# Varying a nanobody against SSRP1

The target is human FACT complex subunit SSRP1.

Target sequence: GPMAETLEFNDVYQEVKGSMNDGRLRLSRQGIIFKNSKTGKVDNIQAGELTEGIWRRVALGHGLKLLTKNGHVYKYDGFRESEFEKLSDFFKTHYRLELMEK

Starting nanobody, numbered sequentially along the chain, as is the target: QVQLQESGGGLVQAGGSLRLSCAASGSGFASNWGGWYRQAPGKQRELLASISTGGKGYYADSVKDRFTISRDNAKNTVYLQINSLKPEDTAVYYCNSDRFSAEAEVIDYWGQGTQVTVSS

In silico complex, binder last:
Amino acid sequence: GPMAETLEFNDVYQEVKGSMNDGRLRLSRQGIIFKNSKTGKVDNIQAGELTEGIWRRVALGHGLKLLTKNGHVYKYDGFRESEFEKLSDFFKTHYRLELMEK
Amino acid sequence: QVQLQESGGGLVQAGGSLRLSCAASGSGFASNWGGWYRQAPGKQRELLASISTGGKGYYADSVKDRFTISRDNAKNTVYLQINSLKPEDTAVYYCNSDRFSAEAEVIDYWGQGTQVTVSS
């Protein structure tokens, strides 16, 4: 508990079928939560469901493509290149996943 | 805990304007996002606008040209300016304050609402 670490990004986008949804993203030991800034809809990915993470260049900077055990894919865009190191460290530490640079 | 109280509602003619205020008490308000929702009888509550801790506003498409959200963290207050009001804007307007917990949860605080009634 006392050494819990989180990352929060207040200006990111969820990519769904080519649509870009403004929102905020929080990563914690328990998983990844996204709240849509226009609708208030909340999506939650449990840490144990993650199988793969891909870091790639996208139209609005860099993005995370996350795959889960049941085959769902989540895309979060709008990251700066400089944020890779902290995300990579977080995924390795808390999700036991190496982010794959593409 | 954060407690929220809305004010500024009332009866207004179509085409008019109102400024809604949401005063917060308790600690931590400036570290939370603010939001305004509305609910008309028989309808689901809908998000109208949200505002980041840094003051950036986001708007539902239905109101983006008529409504403006703002905040004054020194006064622990969030505002909603609602312009060019139409009878279909008649609803109870709720302010909201939210943050993420240390877990992957959203913690929401709600006011009790203020009635806005727009006559034709």
């Amino acid at each position: 508990g006392p050494m819990a670490e989180t990352l929060e990004f207040n200006d990111v986008y969820q990519e769904v079928k080519g649509s870009m949804n403004d929102g905020r993203l929080r990563l914690s030991r328990q998983g990844i939560i996204f709240k849509n800034s226009k609708t208030g809809k909340v999506d939650n990915i449990q840490a144990g469901e993650l199988t793969e993470g891909i870091w790639r260049r996208v139209a609005l900077g860099h993005g995370l493509k996350l795959l889960t055990k049941n085959g769902h894919v989540y895309k979060y865009d709008g990251f700066r290149e400089s944020e890779f190191e902290k995300l990579s460290d977080f995924f390795k530490t808390h999700y036991r996943l190496e982010l794959m640079e593409k | 805990q954060v407690q929220l109280q809305e004010s500024g509602g009332g009866l207004v003619q179509a085409g008019g304007s109102l400024r809604l205020s949401c005063a917060a008490s308790g600690s931590g308000f400036a570290s939370n996002w603010g939001g305004w929702y509305r609910q008309a009888p028989g309808k689901q509550r809908e998000l109208l606008a949200s505002i980041s801790t840094g003051g950036k506003g986001y708007y539902a498409d239905s109101v983006k040209d008529r409504f403006t959200i703002s905040r004054d963290n020194a006064k622990n207050t969030v505002y909603l300016q609602i312009n060019s009001l139409k009878p279909e804007d008649t609803a109870v307007y709720y302010c909201n304050s939210d943050r993420f917990s240390a877990e992957a949860e959203v913690i929401d605080y709600w006011g009790q609402g203020t009635q806005v009634t727009v006559s034709s």

All structures and binding changes described here were computed, with each mutant judged by its predicted interface rather than by experiment.

## Contacts with the target's R24 and K35

With W changed to D at position 33 of the binder, the complex was predicted to be far less stable. In CDR1, W33 had rested against the target's R24, whereas the mutant could not be placed on the target with confidence. Aspartate might seem a natural partner for arginine, but it probably could not replace the broad, flat surface of an aromatic ring.

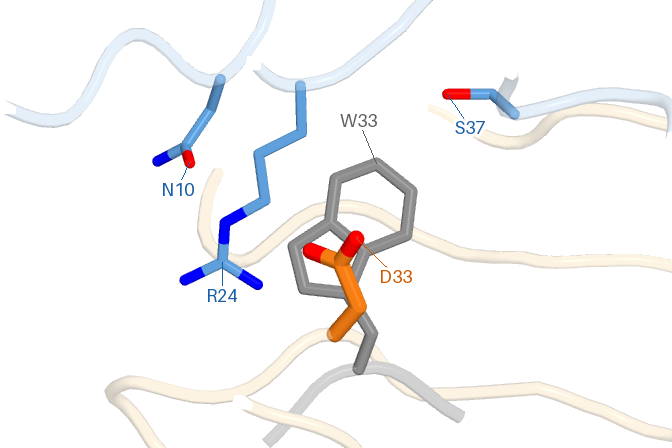
W to D at position 33 near the target's N10, R24 and S37, with the old side chain gray, the new one orange and target residues blue. The close-ups each come from a single predicted structure, whose polar contacts are dashed; only those that persist from model to model count as bonds in the text.

The mutant with D to E at position 108 performed on par with the best design so far, still the starting nanobody, in the predictions. Both acids formed a salt bridge from CDR3 to the target's K35. A flexible lysine can presumably accommodate a partner one carbon longer, and D108 stayed.

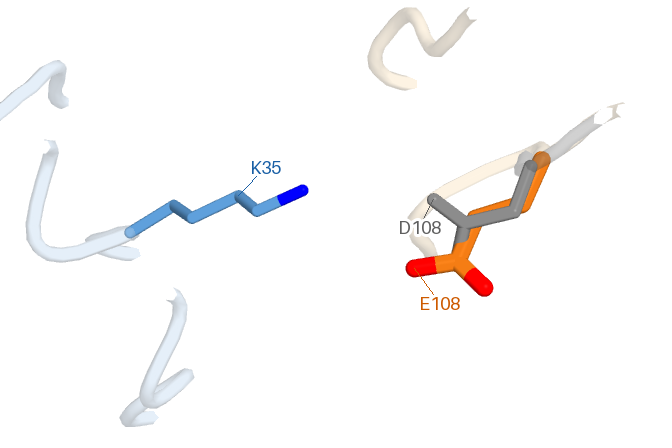
D to E at position 108, beside the target's K35.

## CDR2 near the target's D11 and K38

For K to N at position 56, the model indicated impaired binding. The binder's K56 had formed a salt bridge with D11 in a target loop, and the mutant had no reliable placement. Asparagine is shorter and uncharged, so the loss of that charge pair was the likely cause.

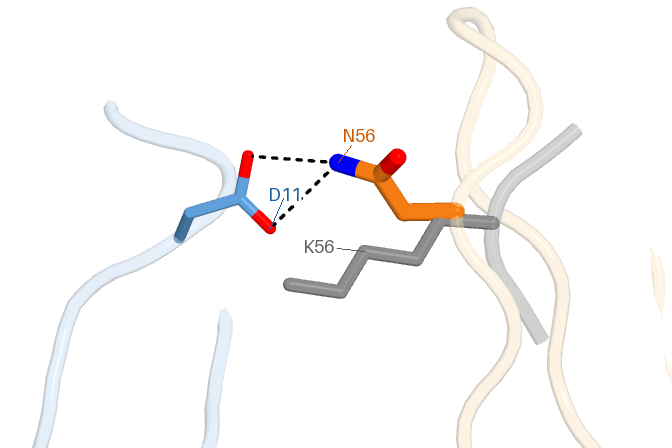
K to N at position 56, beside the target's D11.

Where Y was changed to R at position 59, predicted affinity was preserved. Each side chain only grazed the target's K38, which may explain why a marked change in chemistry mattered so little. The binder kept Y59.

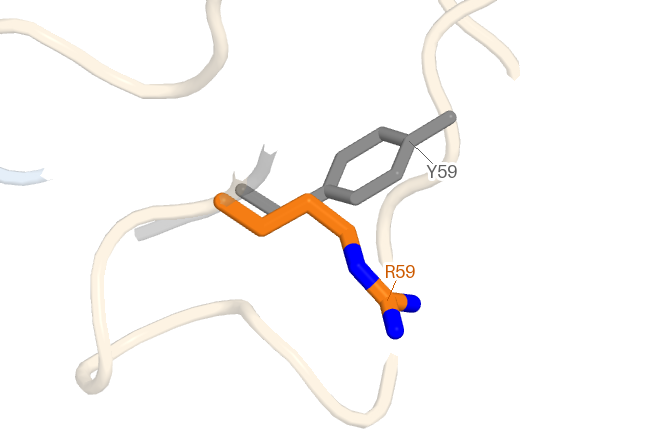
Y to R at position 59, with no target residue close enough to be drawn.

## CDR3 from the target's R26 to V42

For predicted binding, A to L at position 102 was very harmful. The binder's A102 had only brushed the target's T6, R26, S28 and Q30, and with leucine the model found no convincing arrangement. Light contact need not mean spare room, and a branched side chain may have crowded this part of the loop.

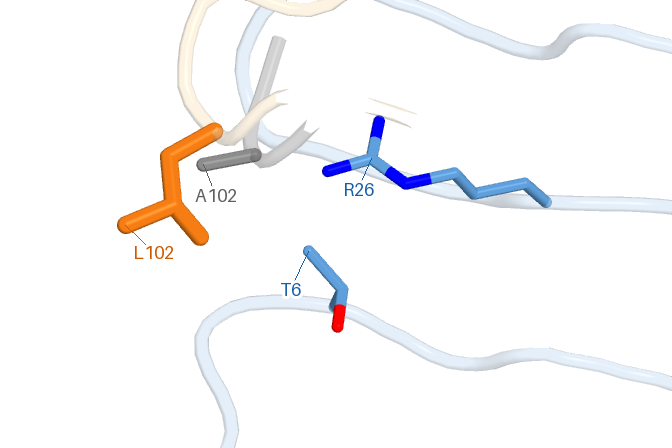
A to L at position 102, near the target's T6 and R26.

The mutant with A to W at position 102 had lower predicted affinity than the best design so far. It too left the position of the binder uncertain. Both results suggested that a small residue suited this site, although the contacts did not explain why the larger tryptophan cost less than leucine.

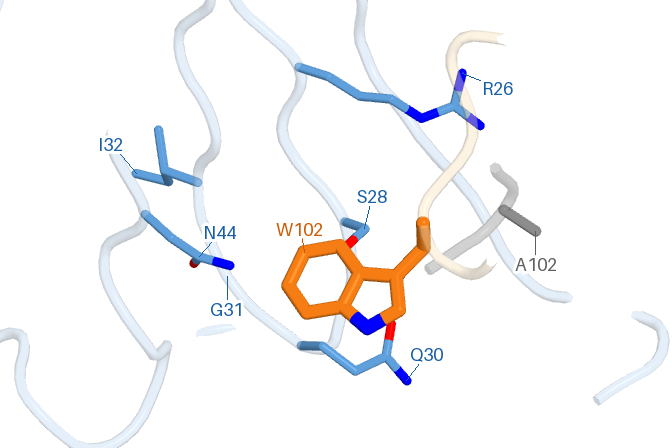
A to W at position 102, laid onto the earlier design's pose, with the target's R26, S28, Q30, G31, I32 and N44.

Once the binder acquired A to P at position 104, the modelled complex became less stable. A104 had lain against the target's I33 and made a backbone hydrogen bond to its N44, but the mutant's contacts could not be established. Proline restricts the backbone and lacks an amide hydrogen, so it may have disturbed the shape of the loop.

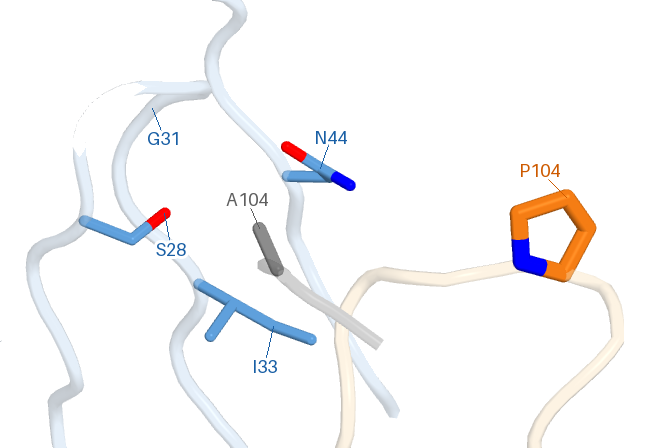
A to P at position 104, laid onto the earlier design's pose, with the target's S28, G31, I33 and N44.

Against the target, the mutant with A to S at position 104 was predicted to do about as well as the best design so far. Serine kept the contact with the target's I33 and hydrogen-bonded to its S28, while the backbone bond to N44 disappeared. Elsewhere, the binder's F100 gained a backbone hydrogen bond to the target's R26. These exchanges apparently balanced out, suggesting that the N44 bond was replaceable, and the mutation was not kept.

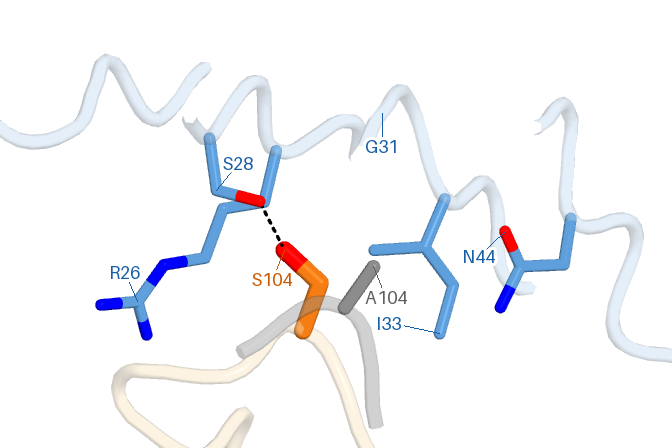
A to S at position 104, among the target's R26, S28, G31, I33 and N44.

The calculation for V to W at position 106 pointed to impaired binding. The binder's V106 had sat against the target's V42, a compact pairing of two hydrophobic side chains. No dependable complex emerged with tryptophan, perhaps because its rigid double ring was too large for the space.

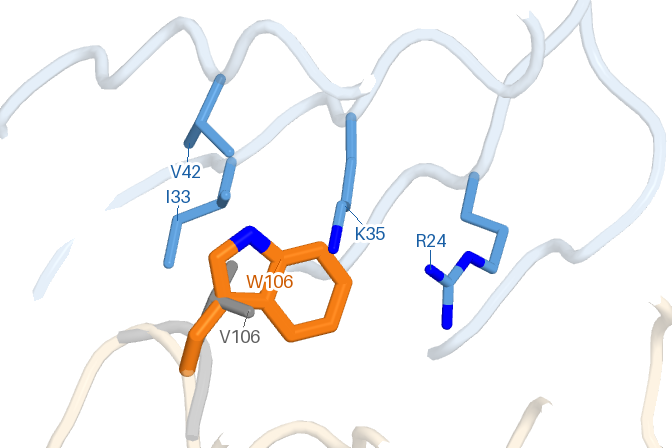
V to W at position 106, near the target's R24, I33, K35 and V42.

## Aromatic residues in CDR2 and CDR1

With Y changed to F at position 58, the binder's computed affinity held steady. Removing the hydroxyl eliminated a hydrogen bond to the target's D11, but the ring still lay against its D22 and S37. The ring therefore seemed to matter more than the bond, plausibly because water could satisfy the aspartate instead. Y58 was retained.

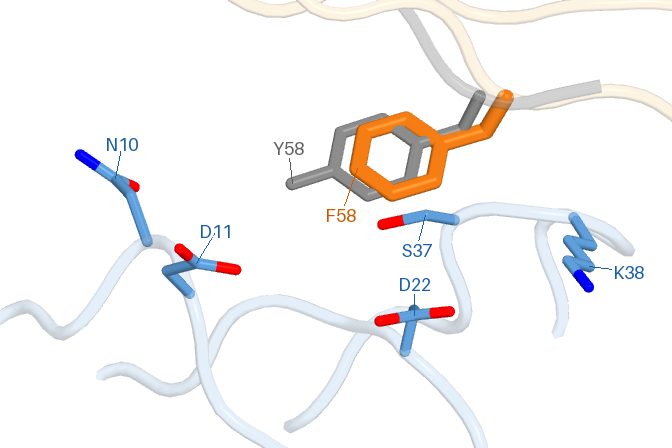
Y to F at position 58, near the target's N10, D11, D22, S37 and K38.

The mutation of W to F at position 33 was inconsequential for predicted binding. Phenylalanine met the target's R24 as tryptophan had, and the binder's V106 picked up a contact with the target's K35. Set beside the aspartate result, this suggested that an aromatic face was the useful feature and that one ring sufficed. The starting nanobody remained the best design so far.

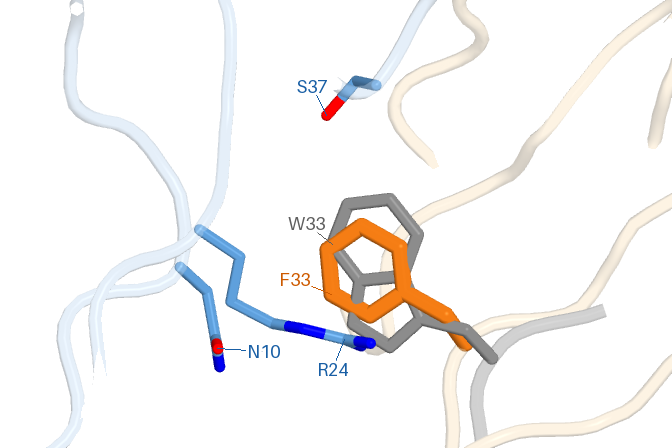
W to F at position 33, near the target's N10, R24 and S37.

## CDR3 across the target's strands

For the mutant with S to Y at position 101, predicted affinity was far lower. The binder's S101 had hydrogen-bonded to the target's R26 through its backbone, and the mutant could not be positioned reliably. Tyrosine has the same backbone atoms, so its bulk may have kept the loop from settling close to the strand.

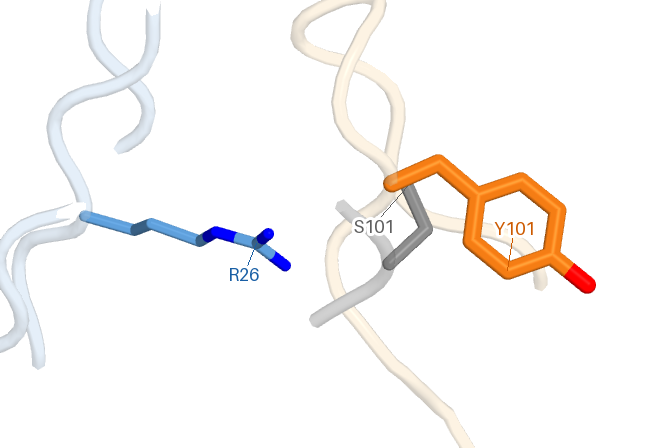
S to Y at position 101, beside the target's R26.

Given A to L at position 104, the complex was expected to be far more stable. Alanine's backbone bond to the target's N44 was lost, but leucine reached beyond I33 to contact Q30, G31, I32, N44 and Q46 as well. It probably filled a patch that alanine and serine had left largely uncovered, burying hydrophobic surface without proline's backbone constraint.

The backbone bond from the binder's F100 to the target's R26 appeared again, but it had brought no net gain with serine, so the wider packing was the likelier explanation. L104 was carried forward in the new best design so far.

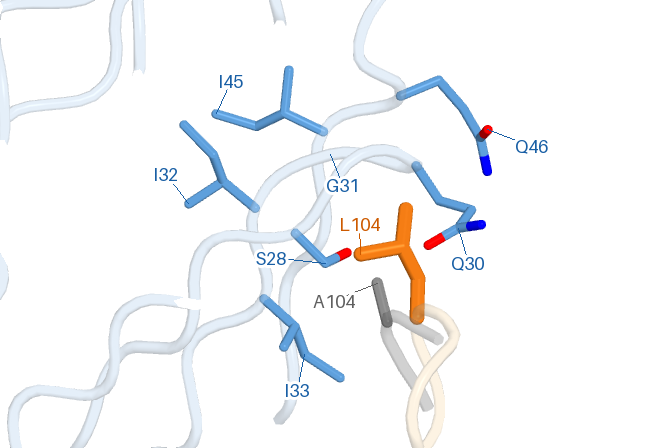
A to L at position 104, among the target's S28, Q30, G31, I32, I33, I45 and Q46.

On that background, the mutant with F to L at position 100 far outperformed the best design so far in the model. Like phenylalanine, leucine nestled among the target's R24, R26, I33 and K35 and kept the backbone bond to R26. The long stems of arginine and lysine can form a hydrophobic seat despite their charged tips.

Nearby, the binder's A102 gained a backbone hydrogen bond to the target's S28, while S101 lost its bond to R26. The smaller, more flexible leucine may have let the loop sit more comfortably, though the contacts alone did not account for so large a gain. L100 joined L104 in the best design so far.

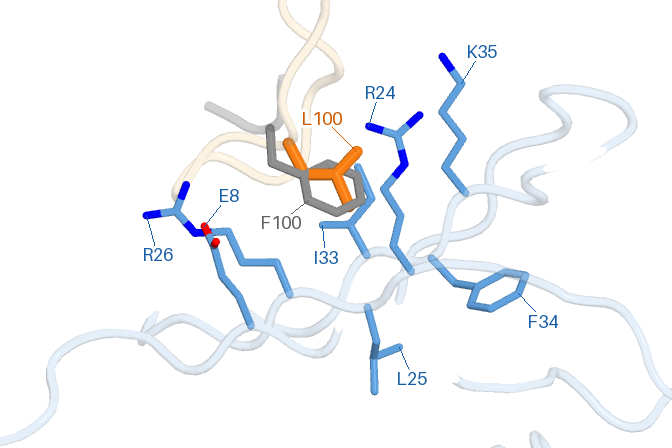
F to L at position 100, among the target's E8, R24, L25, R26, I33, F34 and K35.

For D to Y at position 98, the prediction was severely impaired binding. The binder's D98 had formed salt bridges with the target's R24 and K35. Tyrosine offered only a backbone hydrogen bond to R24 and packing against K35, which the binder's V106 now also touched.

Further away, the binder's K56 lost its salt bridge to the target's D11, and W33 lost the hydrogen bond and packing that it had by then made with the target's N10. The aspartate thus appeared both to offset two positive charges and to steady the wider interface, and it was retained.

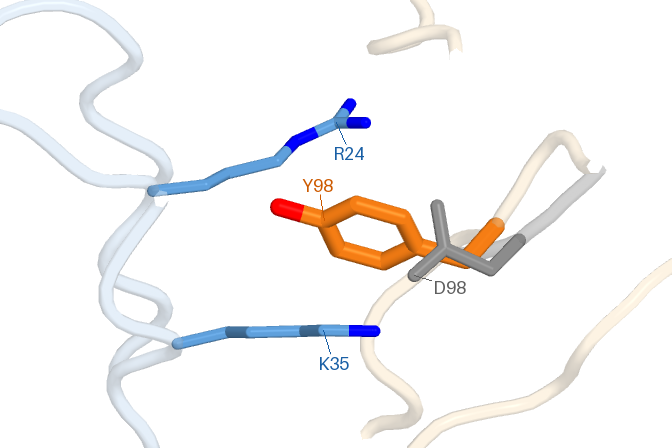
D to Y at position 98, beside the target's R24 and K35.

Where L was changed to A at position 100, modelled affinity fell sharply. Leucine had spanned the target's R24, R26, I33 and K35, whereas the alanine mutant gave no trustworthy complex. A methyl group was probably too small to fill that seat, so L100 stayed.

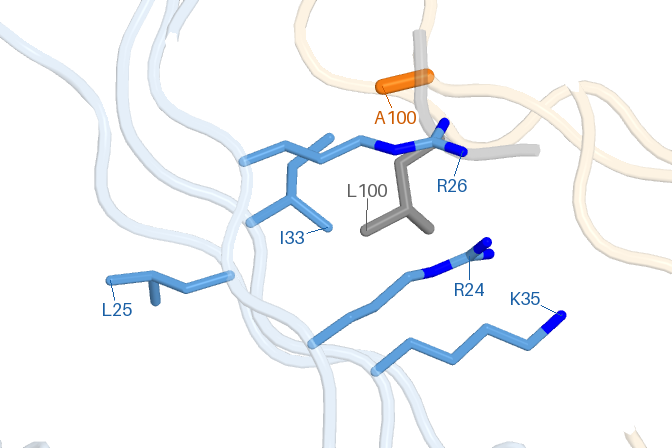
L to A at position 100, among the target's R24, L25, R26, I33 and K35.

## The resulting complex

The best design overall carried A to L at position 104 and F to L at position 100. It was predicted to bind far better than the starting nanobody, with a confidently modelled interface.

Final sequence: QVQLQESGGGLVQAGGSLRLSCAASGSGFASNWGGWYRQAPGKQRELLASISTGGKGYYADSVKDRFTISRDNAKNTVYLQINSLKPEDTAVYYCNSDRLSAELEVIDYWGQGTQVTVSS

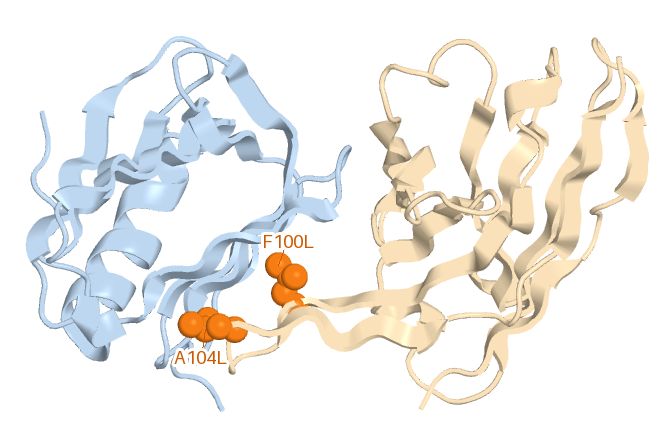
The whole final complex, with the target pale blue, the binder pale orange and the side chains that differ from the start as orange spheres.

## What SSRP1 wants from a binder

The predictions favored two leucines in CDR3, one at position 100 among the target's R24, R26, I33 and K35, and one at position 104 over the patch from Q30 to I33, N44 and Q46. Around them, they favored complementary charges: the binder's D98 against the target's R24 and K35, and its K56 against D11. Either aromatic residue tried served at binder positions 33 and 58, while positions 59 and 108 tolerated the single substitution tested at each.

The predictions also favored keeping the binder's S101, A102 and V106 compact. They argued against bulky replacements at those sites, proline at 104, alanine at 100, aspartate at 33, and neutral residues in place of the charges at 56 and 98.